Side-chain swaps in a helical minibinder

The target is an organic solvent tolerance-like N-terminal domain-containing protein from Bacteriovoracales: MKKLLTSILTMTTLIGSLSASAVTGNVKNLIGGTVKVTEDFTIEANTALKAFKYGGPRGRQILNHHTDCGVILKNEFYEDQTFLAQEKSYLIESVEGTMITTGRGPLYTAKIKLQNTNYISHIECKRIMNEISAEGVQSAFGDYLEVNYPEQHFDGSL

The starting binder has 63 residues: SLEELEQSLLDAIDAGDALTQQVANAYARGEIDDQTKDELNAGIDFFEDDIEEAIQIVRRALQ

The predicted pose of the binder on its target:
Amino acid sequence: MKKLLTSILTMTTLIGSLSASAVTGNVKNLIGGTVKVTEDFTIEANTALKAFKYGGPRGRQILNHHTDCGVILKNEFYEDQTFLAQEKSYLIESVEGTMITTGRGPLYTAKIKLQNTNYISHIECKRIMNEISAEGVQSAFGDYLEVNYPEQHFDGSL
Amino acid sequence: SLEELEQSLLDAIDAGDALTQQVANAYARGEIDDQTKDELNAGIDFFEDDIEEAIQIVRRALQ
């Protein structure tokens, strides 16, 4: 039963992935890109997560389908961890997407792993009802983190 | 009062954020797996979104 459901979901996901690649900038297009701290932020002592919600106190409701993101540490620390703007960019090593069926619809998640980080485990983003776009990830971070695609190619522009 | 209700709803959002932090900490310690983390976070997110809707209803009533 579990293996059959996984196989059906995998087939559906593969077909959906082909369709998504033909349409818009999926979060998986960030593989090989970069993340850069562009405004200082602090992850408070004894917490392993810094959540980012652009555009207000909460910035998100399920019904407005915004993307929410967070920076997840490899562990909680006993002191604040401050990340300064203009530090080096982190290379995006991988993006793993998953989907959870919920009573309110599909909840899409993306685990964005960074190369050569000492403290950061990964970035995690989530969105209800719609697949996560790279633009949504940037919107969630606002001015704090800059998320960039890998090098763009312009066939007609050469 | 409606103003006290609004504050209680805002406090509920803060409680949801604290639970999200606790889930993240448990995950970082290896105490829960990805699936458990994602399911707990989804439940907390839906709770907070429902509270946000209630806050908007209260704010409209205070006009």

The site is a set of strands and loops where hydrophobic side chains lie among charged ones. The binder's first helix meets target Thr47, Leu49, Glu76 and His122. Its acid-rich second helix crosses target Ile62, Ile100 and Ile128, near Arg104, Lys111 and Lys126.

All structures and binding outcomes here come from prediction rather than measurement. Each mutant is compared with the template, the best design so far.

The first mutant, A18D with E39L, is predicted to bind more weakly. Binder Ala18 has no lasting contact, and Glu39 only grazes target Ile100. The mutant cannot be placed reliably on the target, so the cause is unclear.

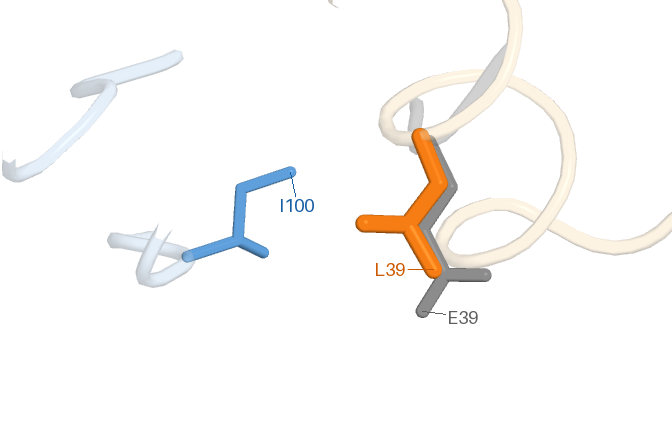
E39L beside target Ile100, with the old side chain gray, the new one orange and target residues blue. Dashes in these pictures mark polar contacts in a single prediction; the text goes by what most predictions agree on, which may be fewer bonds.

A18D, Y27W, N41D and D45F together are predicted to bind more tightly. In helix 1, Asp18 gains a salt bridge to target Arg58, while Trp27 trades a hydrogen bond to target Lys111 for packing on Ile72. In helix 2, Phe45 covers target Asp68, Leu107, Lys126 and Ile128, and Asp41 takes over the bridge to Lys126. This plausibly buries hydrophobic surface while keeping the lysine paired, but the pose shifts and no swap is isolated. This mutant becomes the template.

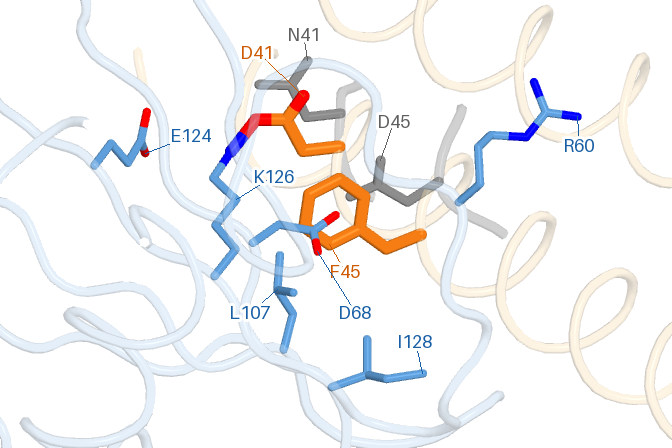
D45F and N41D with target Asp68, Leu107, Lys126 and Ile128.

Predicted binding is much weaker with L10V, D18H, K37L and F45T. The first three swaps lose their respective target partners, Arg60, Arg58 and Glu124. Thr45 hydrogen-bonds to target Lys126 but no longer reaches Asp68 or Ile128, so both packing and charge pairing suffer.

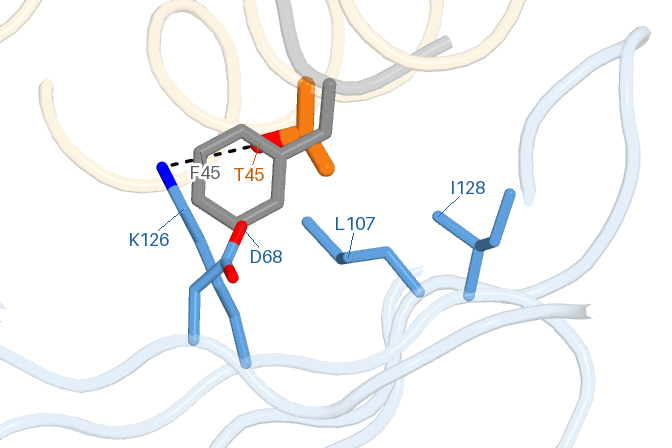
F45T with target Asp68, Leu107, Lys126 and Ile128.

E52S with V58A is predicted to bind more tightly. Ser52 gives up glutamate's hydrogen bond to target Tyr54 and only brushes Ile62, while binder position 58 stays out of contact. Elsewhere, binder Leu10 gains target Ile62, and binder Asp49 a backbone hydrogen bond to target Asn64. A smaller residue may let this loop settle closer. Both swaps are kept.

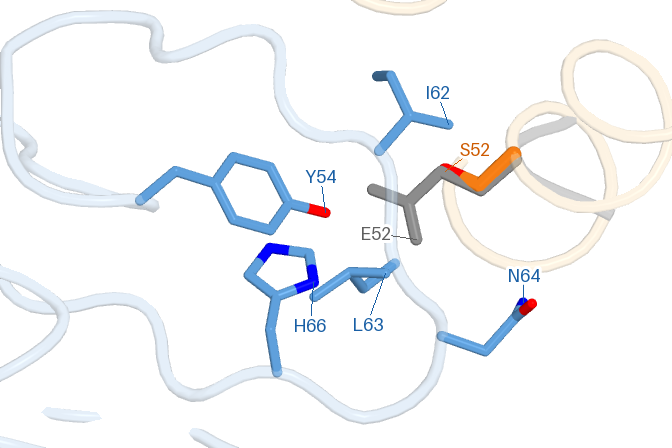
E52S near target Tyr54, Ile62 and Asn64.

Combining A24S, D41F, A42L and D50A makes predicted binding much weaker, with no dependable pose. In the template, the alanines rest against target Leu49 and Leu107, and the aspartates pair with target Lys126 and Arg104. Removing those charges or disturbing the close fits could be responsible.

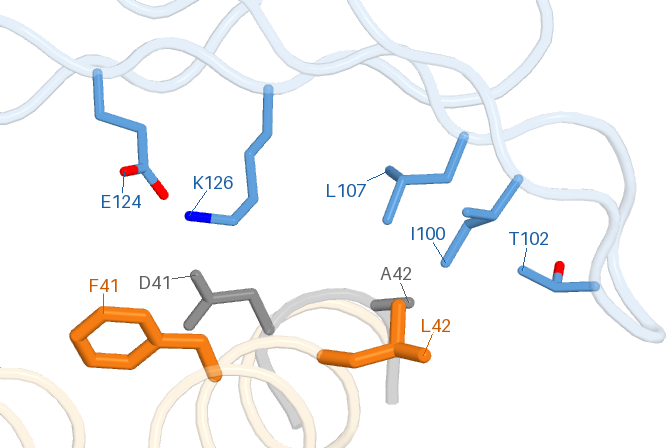
D41F and A42L with target Leu107, Glu124 and Lys126.

The mutant carrying Q21I and E48K is predicted to bind more tightly. Ile21 still lies against target Thr47, though it cannot make glutamine's hydrogen bond to the Leu49 backbone. Binder position 48 sits between opposite target charges: glutamate pairs with Lys53 near a repelling Asp68, and lysine reverses that arrangement. Either swap could supply the gain, and both enter the template.

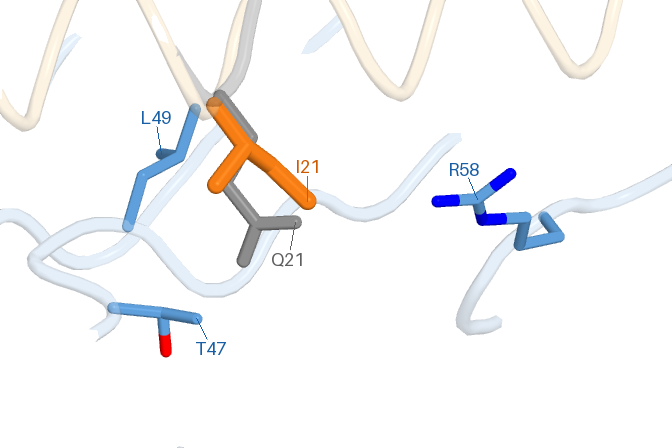
Q21I beside target Thr47 and Leu49.

With W27Y and D49F, the design is predicted to bind much more weakly. Trp27 spans target Ile72, Ser121 and His122, whereas the smaller tyrosine merely skims His122. Phe49 keeps its packing on target Asn64 and Ile128 but loses the hydrogen bonding to Asn64.

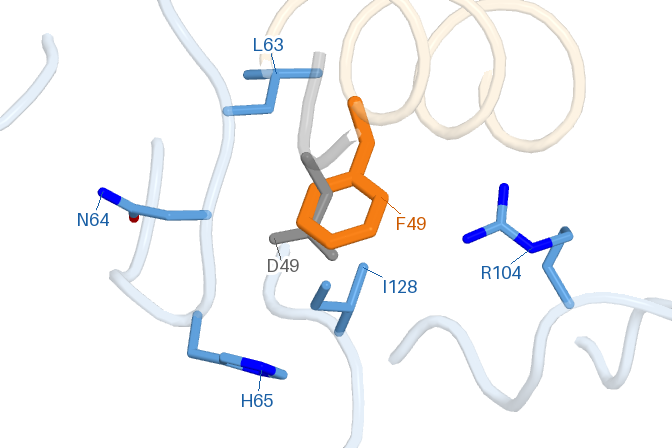
D49F with target Asn64, Arg104 and Ile128.

L10E with S52M weakens predicted binding. Glu10 adds a backbone hydrogen bond to target Arg60 but leaves Ile62. Met52 now touches target Ile62 and His66, while binder Ile55 loses its hold on Ile62. The methionine apparently does not repay the packing lost around this loop.

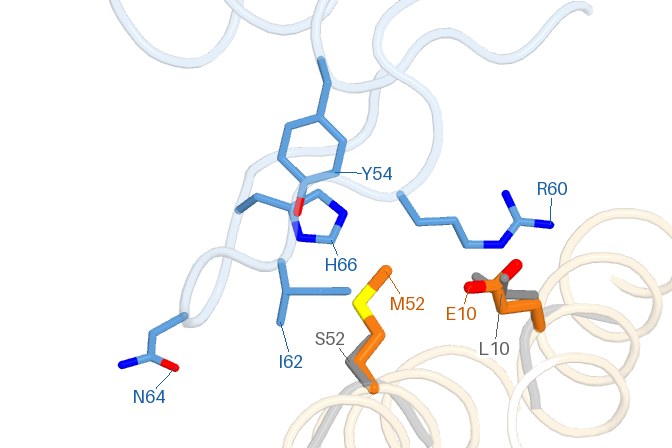
S52M and L10E around target Arg60, Ile62 and His66.

D38R and Q56E are also predicted to bind more weakly. Arg38 forfeits aspartate's salt bridge to target Lys126, as expected of a charge reversal, and Glu56 loses glutamine's hydrogen bond to target Asn64.

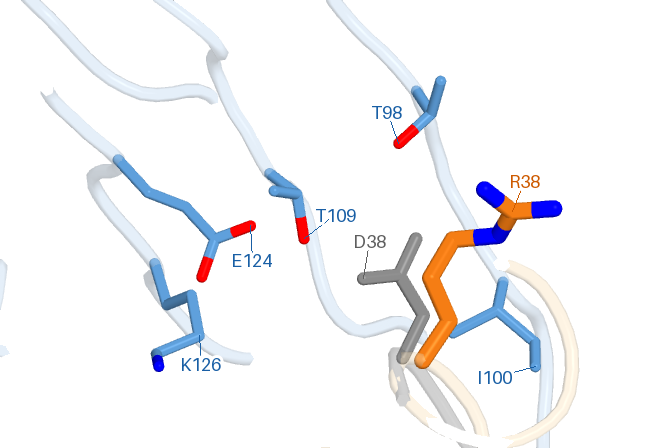
D38R with target Ile100, Glu124 and Lys126.

For I21Q, D41N, K48E and L62M, the prediction is weaker binding. Gln21 hydrogen-bonds to target Thr47 and Glu48 returns to target Lys53, undoing the earlier pair of swaps. Neutral Asn41 touches target Lys126 without a salt bridge, and binder Met62 makes no lasting contact.

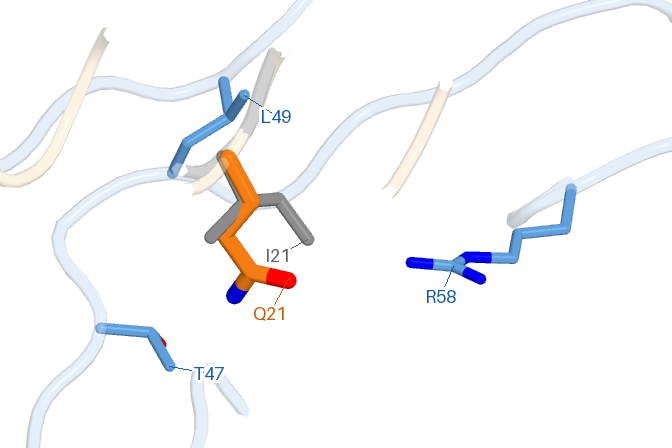
I21Q beside target Thr47 and Leu49.

F45H with F46V is predicted to bind more weakly. His45 retains only target Leu107. Phe46 lies across target Arg104, Gly105, Pro106, Ile128 and Met129, but valine reaches just Thr102 and Arg104. The adjacent phenyl rings seem to cover a surface that smaller side chains cannot.

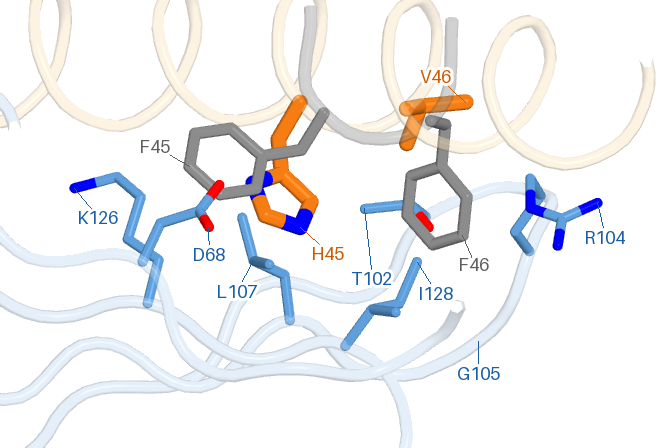
F46V and F45H with target Arg104, Leu107 and Ile128.

R29H and A42M bring a large drop in predicted binding. His29 replaces the salt bridge to target Glu76 with a hydrogen bond, and binder Asn25 loses Glu76 as a partner. Met42 meets target Leu107 just as alanine does, so its bulk buys no new partner.

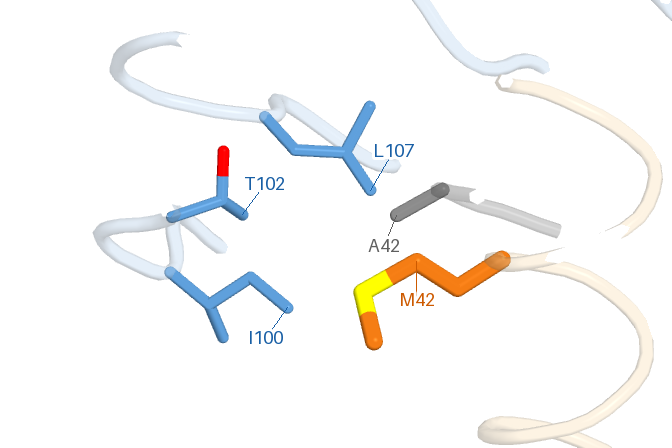
A42M near target Ile100, Thr102 and Leu107.

Weaker binding is predicted for F45A with D50E. Glu50 preserves the salt bridge to target Arg104, while Ala45 scarcely reaches target Leu107 and Ile128. The missing ring is the likelier cause.

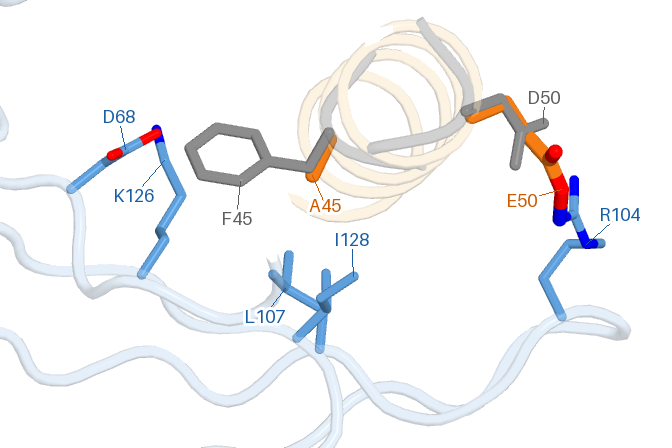
F45A and D50E with target Arg104, Leu107 and Ile128.

The pair D34E and F45Y is predicted to bind more weakly. Glu34 keeps the bridge to target Lys111. Tyr45 hydrogen-bonds to target Asp68 but leaves Ile128, perhaps because satisfying its hydroxyl moves the ring.

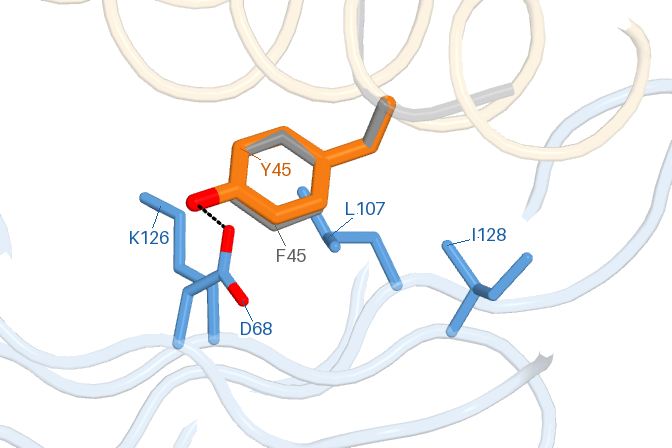
F45Y with target Asp68, Leu107 and Ile128, the old binder overlaid on the new pose.

Pairing D34E with E39I likewise weakens predicted binding. The bridge to target Lys111 persists, and Ile39, like glutamate, only grazes target Ile100. Helix 1 loses packing on target Thr47, Ile62 and Ser121, which the local contacts do not explain.

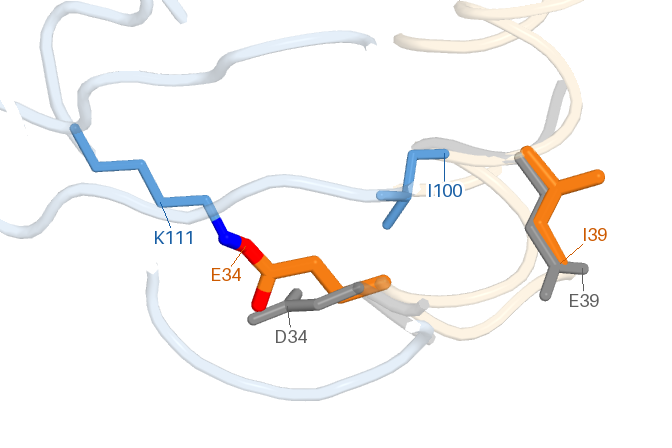
D34E and E39I with target Ile100 and Lys111.

D38V with Q56V is predicted to bind much more weakly. Val38 still rests on target Ile100 but cannot pair with Lys126, and Val56 has no side-chain hydrogen bond to offer target Asn64. As with D38R and Q56E, the lost polar contacts probably matter.

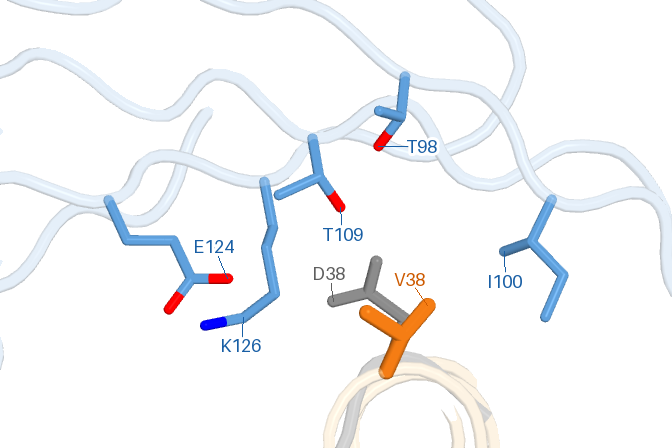
D38V with target Ile100, Glu124 and Lys126.

Predicted binding falls sharply with L10V and F46L. The shorter Val10 loses target Arg60 and Ile62, and Leu46 exchanges phenylalanine's broad footprint for target Thr102 alone. Both remain hydrophobic, which suggests that reach and shape count too.

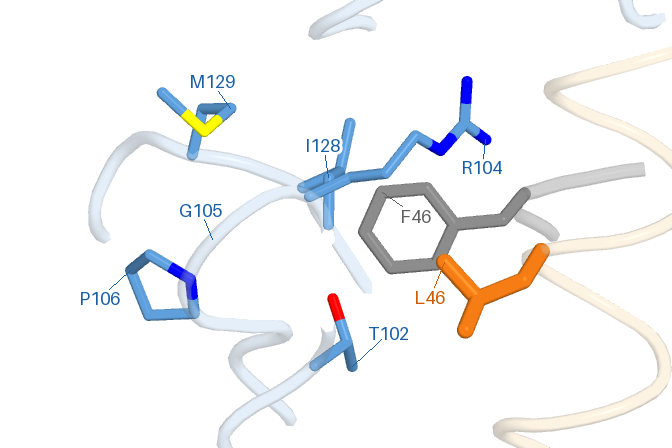
F46L with target Thr102, Arg104, Pro106 and Met129.

A42Q with F45N is predicted to bind more weakly. Gln42 adds packing on target Ile100 and Thr102 and a hydrogen bond to the Gly105 backbone, but Asn45 keeps only target Leu107. The additions apparently cannot replace the ring.

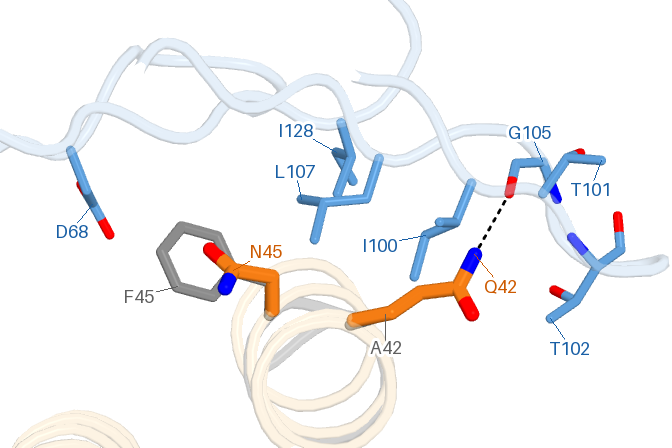
A42Q and F45N with target Ile100, Gly105 and Leu107.

Together, W27Y, G43P, F45D and S52E give much weaker predicted binding. Tyr27 loses target Ser121, Asp45 bridges to target Lys126 but uncovers Leu107, and Glu52 only brushes target Arg60. Pro43 has no lasting target contact, though proline may distort helix 2.

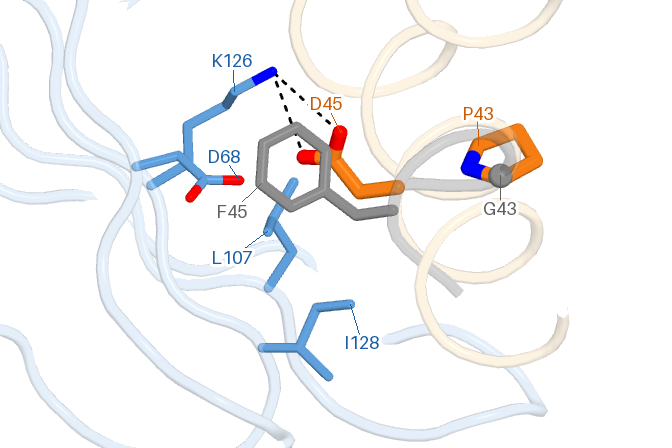
F45D and G43P with target Asp68, Leu107, Lys126 and Ile128.

The best design is thus the template carrying A18D, Q21I, Y27W, N41D, D45F, E48K, E52S and V58A. Its interface is modelled with confidence, and it is predicted to bind much more tightly than the start: SLEELEQSLLDAIDAGDDLTIQVANAWARGEIDDQTKDELDAGIFFFKDDISEAIQIARRALQ

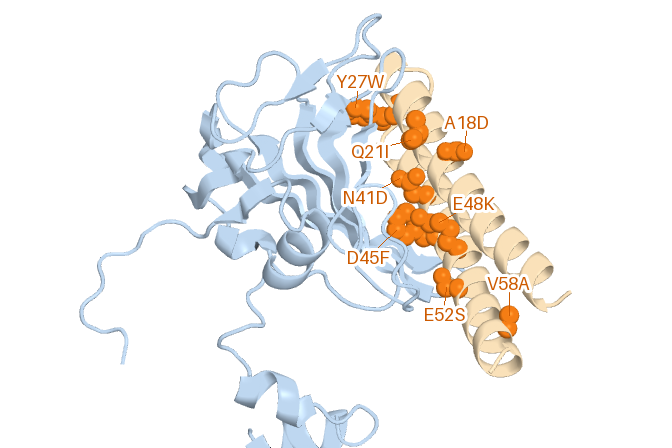
The final complex, with the target pale blue, the binder pale orange and side chains changed from the start as orange spheres.

The predictions favor aromatic packing bordered by paired charges, although swaps made in groups leave each residue's share uncertain. The preferred binder has Phe45 over target Leu107 and Ile128, Phe46 against target Arg104 through Pro106, and Trp27 against target Ile72 and His122. Aliphatic Leu10 and Ile21 cover target Ile62 and Thr47, respectively.

Around these, the predictions favor binder aspartates at 38 and 41 for target Lys126, at 18 for Arg58, at 34 for Lys111 and at 50 for Arg104. Binder Arg29, Lys37 and Lys48 answer target Glu76, Glu124 and Asp68, while binder Asp49 and Gln56 hydrogen-bond to target Asn64. They disfavor shrinking the binder's rings or making them more polar, stripping out its paired charges, and enlarging its small Ala42 and Ser52.